Nanobody recognition of a Vibrio monooxygenase

The target was an antibiotic biosynthesis monooxygenase from Vibrio, possibly one domain of it: MIAREWKATCPKHYAEGFIAYLYETGIKDTSSTVGFVGAQILNRDLGDEVEITLLSYWQDLDCIKAFAGEDIGVAKLYPEDDKYHLNPDRHVNHYEVRENMWL

The starting binder was a nanobody: QVQLQESGGGLVQPGGSLRLSCAASGSIGRIIFMGWYRQAPGKQREQVATIDEGGSTTYADSVKGRFTISRDNAKNTVYLQMNSLKPEDTAVYYCNALTRAESGLFLASWGQGTQVTVSS

Predicted complex (target, then binder):
């Protein structure tokens, strides 16, 4: 199982709106891709900004290519991200899931 | 965690109809959407139809006008009505659900699949 980690920051008062947008875009897109296992949305309070992390879990790297294209290290961004003053990472990290206690 | 059980598969002549059912059970939070996927031998699994919480549906182009997805919320069951079946519809049909656990995890669940065979 592979974990795909994407990060972004935005001003704090845009965070709730962006999380709702991420649900309608990133979560729904990944969940409709064969080989998707699950996801989490994480927040970290930075003061005036919030760091938002999407962790998605996949059966293998080939399944991720169906979602993200051949270069899986490049983030898949959505058209209205700028509406939330989003500063997204354009690079995405992938991790082998060694141990899973609840999935 | 959600368990999914498909039923209603079988052998049918071209032009015939089948109705697939997928019953969700187990420890569930919130069902975000459910759908049907299919896999023919030697091919990739493909999306057939989905239905979300609000009743919004999607269909693959190859099944539009022939297949209808519906949901019975009281039974946590999704149905696929398959009409005007063709030999190309022969596949294992899988139910899928996206759920949100109370822990906040979004989880995808898959059924074991049901065989649909359309033979001349």
């Amino acid at each position: 199982m592979i974990a795909r980690e994407w990060k972004a920051t935005c001003p704090k008062h845009y965070a709730e709106g962006f999380i709702a947008y991420l649900y309608e875009t990133g979560i729904k897109d990944t969940s409709s891709t064969v080989g998707f296992v699950g996801a989490q949305i994480l927040n970290r309070d930075l003061g005036d900004e919030v760091e938002i992390t999407l962790l998605s879990y996949w059966q293998d790297l080939d399944c991720i290519k169906a979602f993200a294209g051949e270069d899986i290290g490049v983030a898949k961004l959505y058209p209205e991200d700028d509406k939330y003053h989003l500063n997204p990472d354009r690079h995405v990290n992938h991790y082998e899931v060694r141990e899973n206690m609840w999935l | 965690q959600v368990q999914l059980q498909e039923s209603g598969g079988g052998l049918v002549q071209p032009g015939g109809s089948l109705r697939l059912s997928c019953a969700a059970s187990g420890s569930i939070g919130r069902i975000i959407f459910m759908g049907w996927y299919r896999q023919a031998p030697g091919k990739q699994r493909e999306q057939v139809a989905t239905i979300d919480e609000g009743g919004s549906t999607t269909y693959a182009d190859s099944v539009k006008g022939r297949f209808t997805i519906s949901r019975d919320n009281a039974k946590n069951t999704v149905y696929l009505q398959m009409n005007s079946l063709k030999p190309e519809d022969t596949a294992v049909y899988y139910c899928n659900a996206l759920t949100r656990a109370e822990s906040g995890l979004f989880l995808a669940s898959w059924g074991q699949g049901t065989q649909v065979t359309v033979s001349s």

The site comprised a target helix bearing Tyr23, Ile27, Lys28 and Ser31, a loop from Ser32 to Phe36, a strand from Val37 to Gln40, and the loop residues Trp102 and Leu103. The nanobody's CDR1 and CDR2 faced the helix, its framework met Val34, and its CDR3 ran along the strand, forming backbone hydrogen bonds with Val37 and Ala39.

All structures and binding effects described here were inferred by computation, not observed. Numbering is sequential along each chain, rather than by an antibody scheme. Each design was made from, and compared with, the best so far, called the reference.

The first design combined F33K in CDR1 with E102D in CDR3. Phe33 had rested against target Ser31, while Glu102 had no lasting contact. Predicted affinity increased, and both mutations entered the reference. Lys33 hydrogen-bonded to Ser31 and the backbone of target Lys28, while Asp102 stayed free. Nanobody Tyr37 also gained a hydrogen bond to target Ser32, and Leu98 reached Ile27 and Lys28. A flexible donor plausibly suited the helix's exposed oxygens, although the two mutations were not separated.

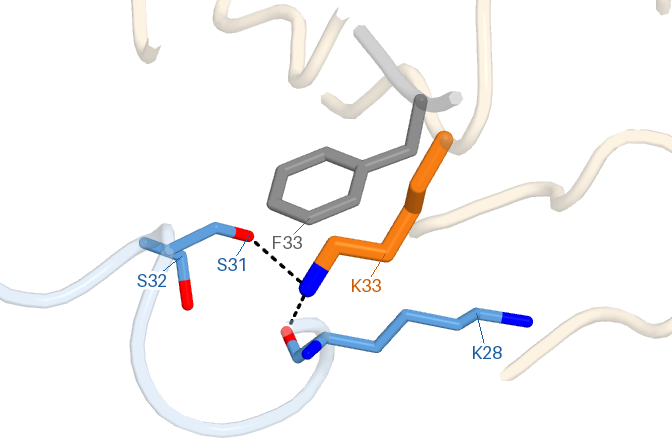
F33K beside target Lys28, Ser31 and Ser32, with the old side chain gray, the new one orange and target residues blue. Throughout, dashed lines are the polar contacts of just the one model drawn; the description keeps to bonds found in a majority of the models.

N96I and F106Q both altered CDR3. Asn96 had grazed target Ser31 and Ser32, and Phe106 had lain against Tyr23, Ile27 and Ala39. This design was expected to be a much weaker binder. No reliable bound arrangement emerged. Replacing a ring with an amide on a nonpolar patch was a likely cause, but Ile96 may have contributed.

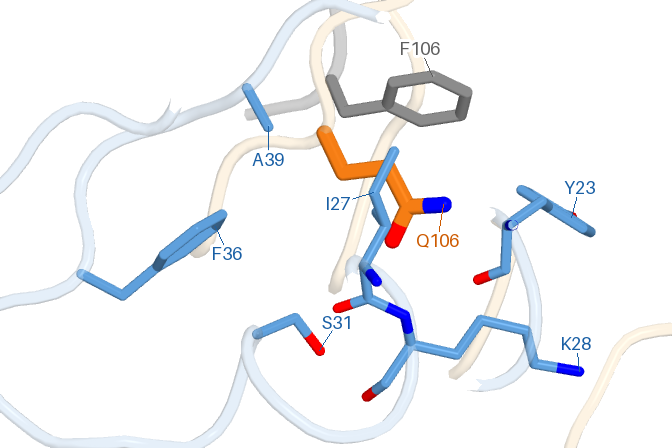
F106Q laid onto the earlier design's pose, near target Tyr23, Ile27 and Ala39.

L98Y and F106Y placed tyrosines where Leu98 had touched target Ile27, Lys28 and Ser31, and Phe106 had covered Tyr23, Ile27 and Ala39. Predicted affinity was lower. Tyr98 exchanged Lys28 for Phe36, Tyr106 lost Ile27, and nanobody Lys33 lost its bond to the target backbone. The two larger side chains may have crowded the helix.

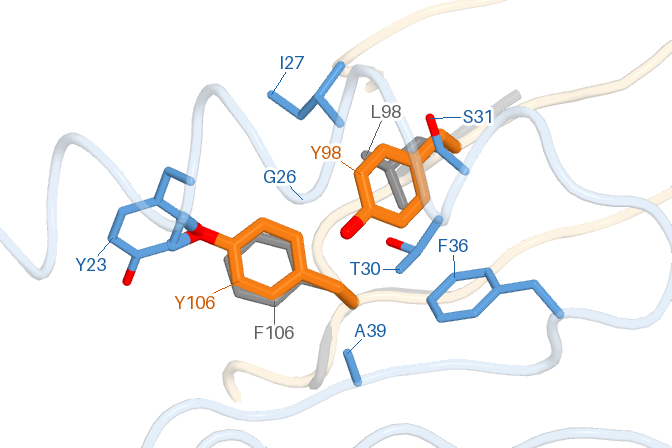
F106Y and L98Y with target Tyr23, Ile27, Ser31, Phe36 and Ala39.

D52S removed the CDR2 carboxylate that formed a salt bridge with target Lys28. It was predicted to weaken binding. Ser52 made no steady contact, and nanobody Lys33 and Leu98 also lost their hold on Lys28. The charge pair probably positioned that lysine for its other partners.

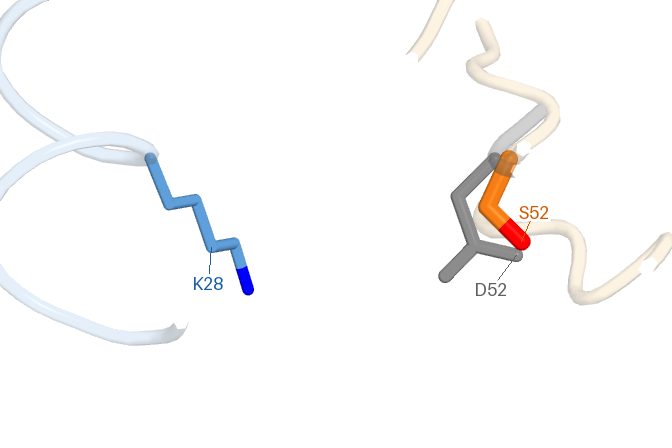
D52S opposite target Lys28.

The next design carried E53D, R100L and F106Y. Glu53 in CDR2 had skimmed target Tyr23, Arg100 in CDR3 had no stable partner, and Phe106 occupied the patch of Tyr23, Ile27 and Ala39. The combination was predicted to improve binding and became the reference. Tyr106 kept Tyr23, Ile27 and the backbone bond to Ala39, while nanobody Asn96 and Trp110 settled against target Ser32. Neither Asp53 nor Leu100 engaged the target steadily, so the gain could not be assigned to one mutation.

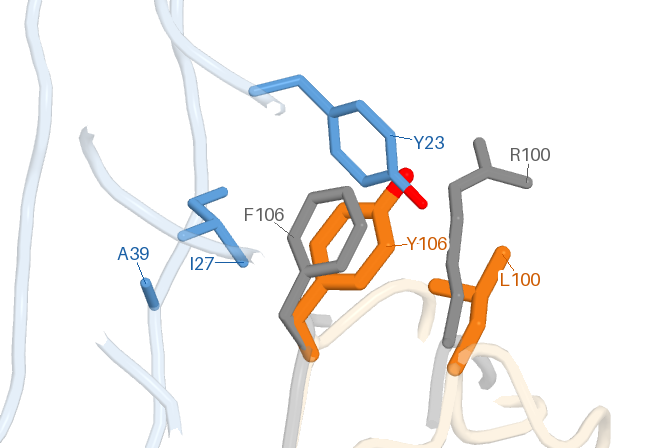
F106Y and R100L, with target Tyr23, Ile27 and Ala39.

K33Y, A101T and Y106F came together. Lys33 had bonded to target Ser31 and the Lys28 backbone, Ala101 had no regular contact, and Tyr106 had covered Tyr23 and Ile27. Predicted affinity decreased. Tyr33 bonded only to Ser31, Thr101 remained free, and nanobody Tyr37 and Asn96 lost target Ser32. Phe106 additionally touched Ala39 and Ile41, which apparently did not offset the thinner polar network.

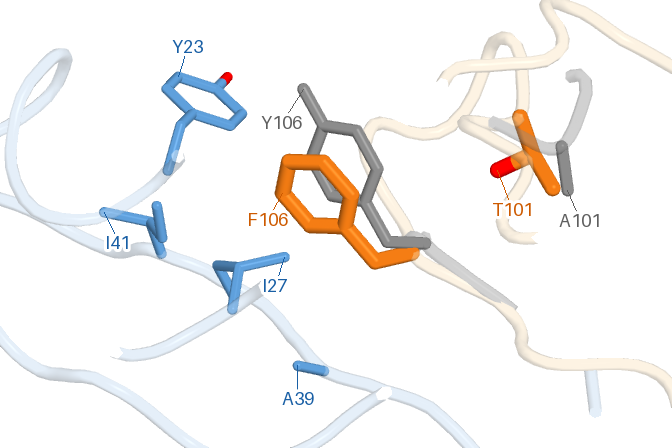
Y106F and A101T, with target Tyr23, Ile27, Ala39 and Ile41.

L107N changed a CDR3 leucine that had leaned on target Leu103. It was predicted to impair binding greatly. Asn107 only brushed Val37 and Gly38. The lost leucine pairing seemed small for so large an effect; Leu107 may also have supported the loop's shape.

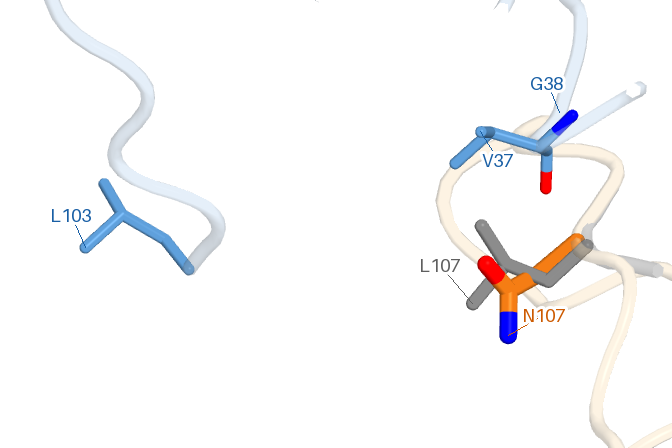
L107N near target Val37, Gly38 and Leu103.

K33Q put a neutral amide in place of the amine bonded to target Lys28 and Ser31. The design was expected to be a weaker binder. Gln33 made only glancing contact with those residues, and nanobody Asn96 left target Ser32. Polarity alone seemed insufficient without lysine's reach or charge.

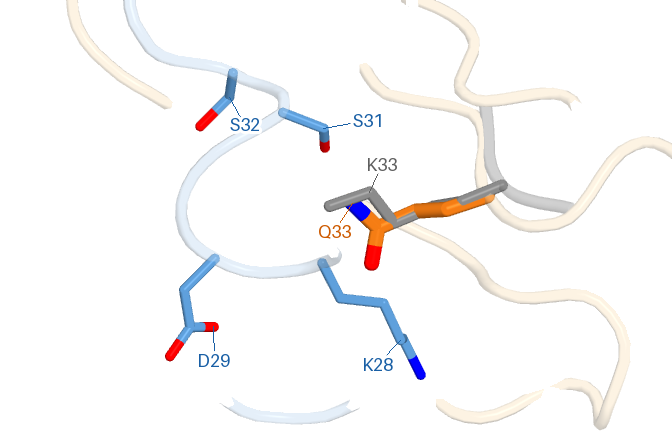
K33Q beside target Lys28, Asp29, Ser31 and Ser32.

S103Y enlarged a CDR3 residue that had no persistent contact. Predicted affinity was essentially unchanged, and the reference was kept. Tyr103 merely grazed target Gln40, suggesting that the added ring buried little surface.

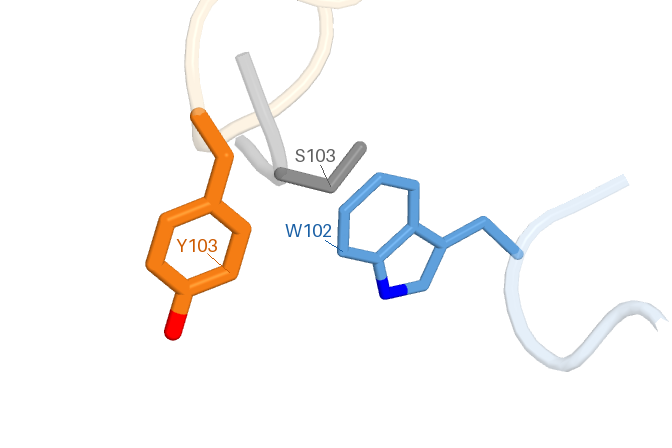
S103Y with target Trp102.

L105Y altered the CDR3 leucine nestled among target Gln40, Trp102 and Leu103. Predicted affinity was much lower. Tyr105 retained Gln40 and Trp102 but lost Leu103. A long, flat ring probably fitted this corner less well than a compact, branched side chain.

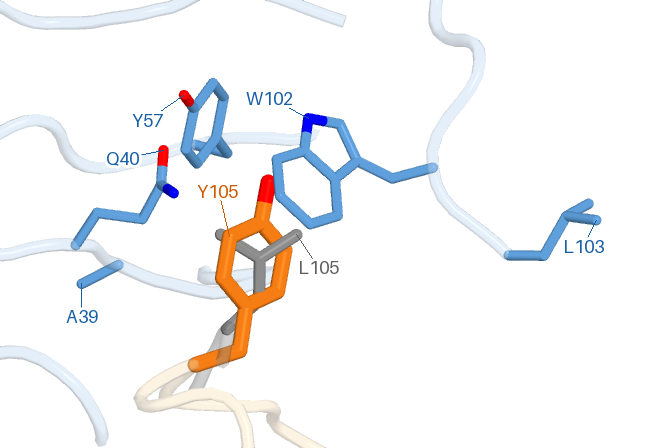
L105Y among target Gln40, Tyr57, Trp102 and Leu103.

L100R and Y106F restored two starting residues. Leu100 had made no steady contact, while Tyr106 had rested on target Tyr23 and Ile27. The pair was predicted to weaken binding. Arg100 stayed free and Phe106 added Ala39, but the bonds around target Ser32 rearranged, and nanobody Asn96 and Leu98 lost Ser32 and Ile27, respectively. Because Asp53 remained, the result suggested a benefit from Leu100, Tyr106 or both.

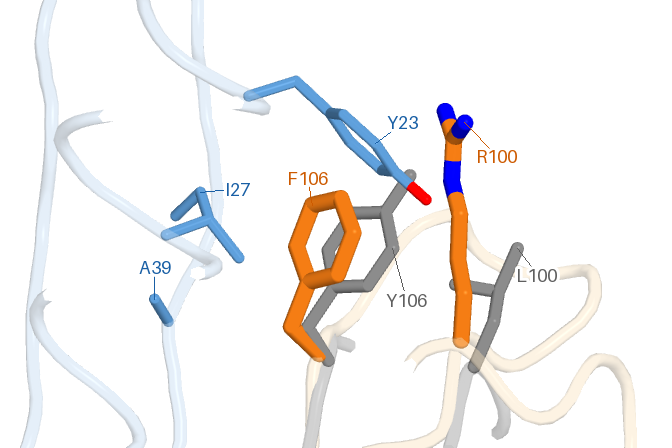
Y106F and L100R, with target Tyr23, Ile27 and Ala39.

K33E and Y106I reversed the charge that met target Lys28 and Ser31 and removed the ring lying on Tyr23 and Ile27. Predicted affinity decreased sharply. Ile106 still touched both of its partners and added Ala39 and Ile41, but Glu33 formed neither hydrogen bond, and nanobody Tyr37 and Asn96 lost target Ser32. A carboxylate cannot donate to a backbone carbonyl, which offered one explanation, though Ile106 may have shared the cost.

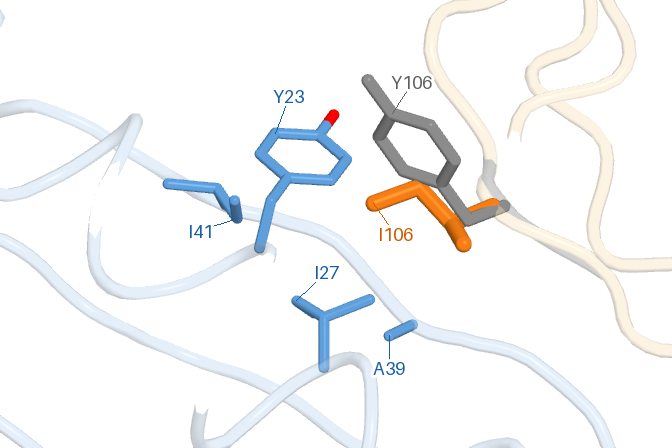
Y106I against target Tyr23, Ile27, Ala39 and Ile41.

N96H and L105Q changed the residue touching target Ser32 and the leucine touching Gln40, Trp102 and Leu103. This design was predicted to impair binding. His96 only skimmed Ser31, Gln105 lost Leu103, and nanobody Trp110 left target Ser32. Either extra bulk at 96 or polarity at 105 could have been responsible.

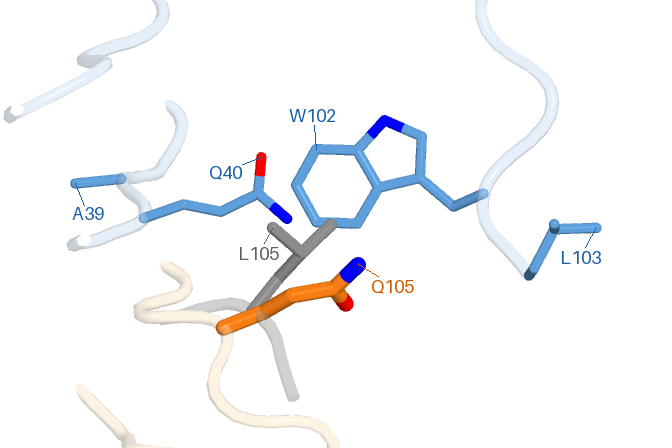
L105Q near target Ala39, Gln40, Trp102 and Leu103.

K33F returned the starting phenylalanine to the position bonded to target Lys28 and Ser31. It was expected to make a far weaker binder. Phe33 rested on Ser31 without hydrogen bonding, and nanobody Tyr37, Asn96 and Leu98 each lost a contact. This single mutation supported the inference that Lys33 had driven the first design's predicted gain.

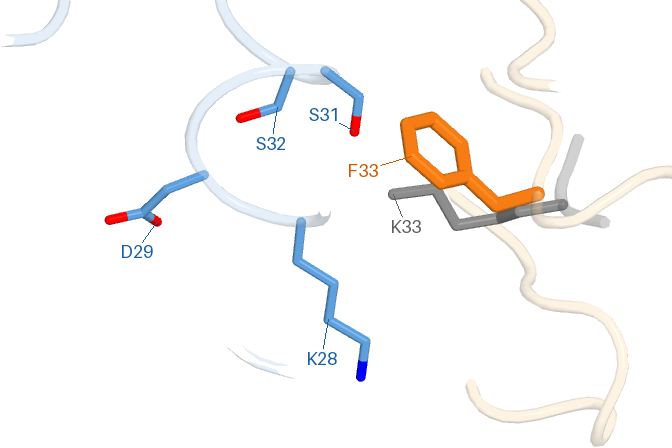
K33F beside target Lys28, Asp29, Ser31 and Ser32.

Y106G deleted the side chain covering target Tyr23 and Ile27. Predicted affinity fell steeply, and no dependable complex was obtained. Glycine could still offer a backbone bond to Ala39, so the loss probably reflected missing nonpolar contact and a more flexible loop.

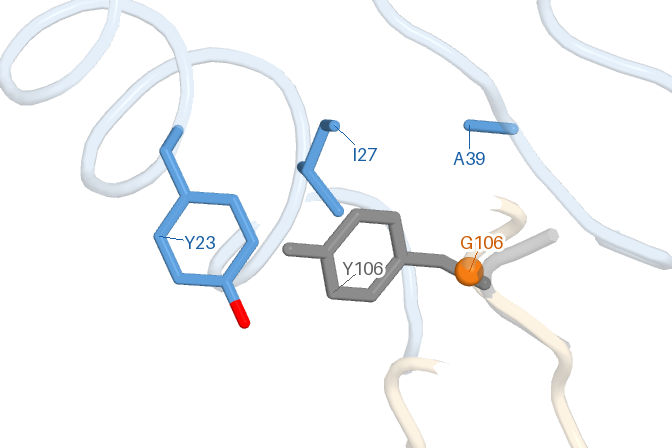
Y106G with target Tyr23, Ile27 and Ala39.

Y106H set a smaller, more polar ring in place of the tyrosine on target Tyr23 and Ile27. The predicted affinity was lower. His106 preserved both contacts and the backbone bond to Ala39. The contacts alone did not explain the result, but imidazole may have been costlier to remove from water.

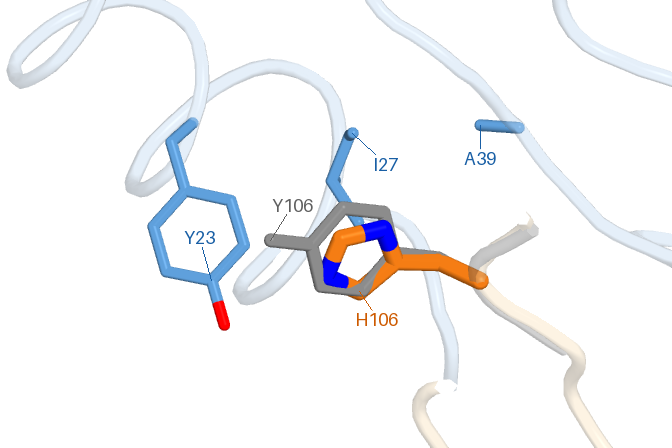
Y106H against target Tyr23, Ile27 and Ala39.

I32L shifted the branch point of a CDR1 side chain that had only just reached target Tyr23. It was predicted to strengthen binding and was carried into the reference. Leu32 sat against Tyr23, nanobody Leu98 joined it there, and Tyr106 gained contact with target Ala39. Branching farther from the backbone apparently allowed a tighter nonpolar cluster.

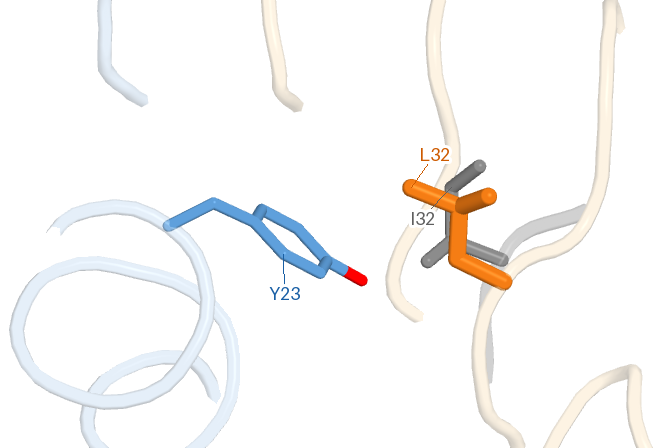
I32L beside target Tyr23.

L32V and L98G shortened two leucines, the first touching target Tyr23 and the second spanning Tyr23, Ile27, Lys28 and Ser31. The design was expected to be a much weaker binder. Val32 made only marginal contacts, Gly98 made no steady ones, and nanobody Lys33 lost its bond to Ser31. Tyr106 turned toward target Ser31 and Phe36, perhaps into the vacated space, without making up for the lost packing.

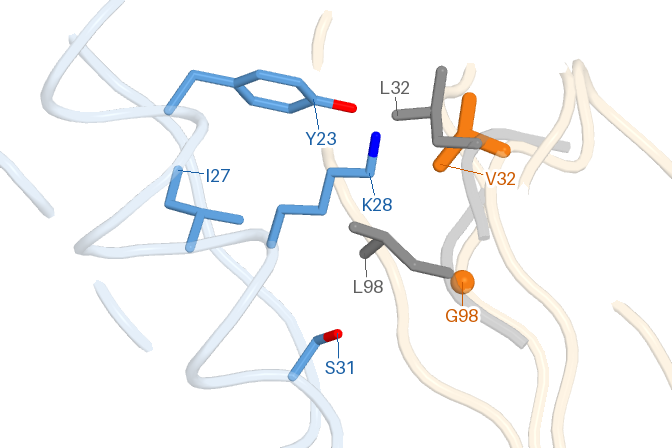
L98G and L32V, with target Tyr23, Ile27, Lys28 and Ser31.

L98Y, L107R and A108V altered three CDR3 residues. Leu98 had spanned the target helix, Leu107 had lightly touched Val37, Gly38 and Leu103, and Ala108 had fitted against Ser31 and Phe36 while bonding to the Val37 backbone. Predicted affinity was far lower, and no credible binding mode was found. Added bulk at 98 and 108 or charge at 107 could each have disrupted the loop's fit.

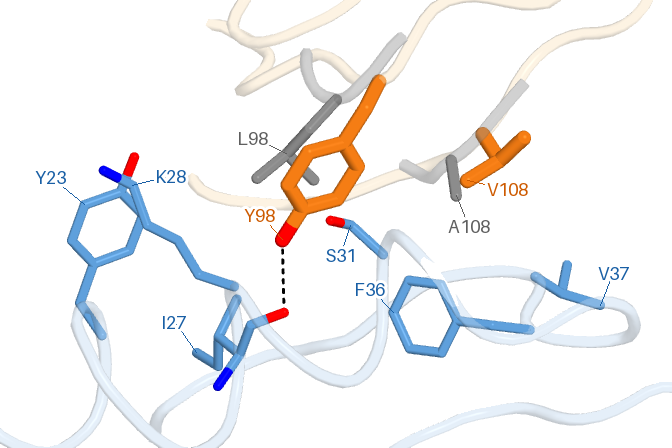
L98Y and A108V, with target Tyr23, Ile27, Lys28, Ser31, Phe36 and Val37.

The best design carried I32L, F33K, E53D, R100L, E102D and F106Y: QVQLQESGGGLVQPGGSLRLSCAASGSIGRILKMGWYRQAPGKQREQVATIDDGGSTTYADSVKGRFTISRDNAKNTVYLQMNSLKPEDTAVYYCNALTLADSGLYLASWGQGTQVTVSS

It was expected to be a much stronger binder than the starting nanobody, although its modelled interface was only moderately certain.

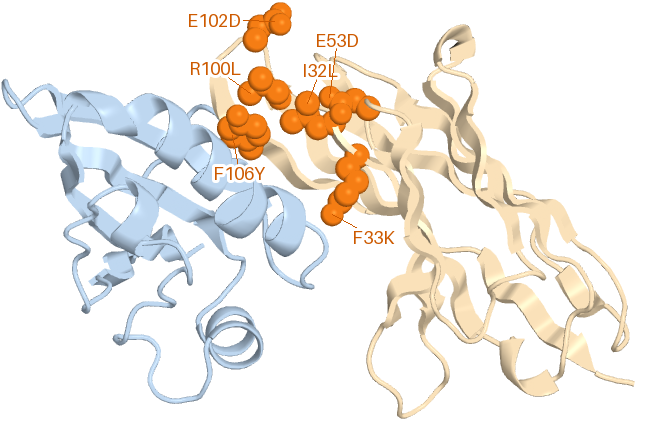
The final complex, with the target pale blue, the nanobody pale orange and side chains that differ from the start as orange spheres.

For this target, the predictions favored a nonpolar cluster around Tyr23 and Ile27, supplied by nanobody Leu32, Leu98 and a large ring at 106, where tyrosine did better than histidine or glycine and possibly phenylalanine. Beside it, they favored lysine at 33 to donate hydrogen bonds to target Ser31 and the Lys28 backbone, and aspartate at 52 to pair with the Lys28 side chain. Nanobody Tyr37, Asn96 and Trp110 surrounded target Ser32. Along the strand, the favored arrangement kept the backbone bonds from nanobody Tyr106 and Ala108 to target Ala39 and Val37, with leucines at 105 and 107.

The predictions argued against neutral or acidic replacements at 33, loss of the charge at 52, a bulky ring at 105 and a polar residue at 107. Designs that enlarged or removed the side chain at 98 also fared poorly, though always alongside other mutations.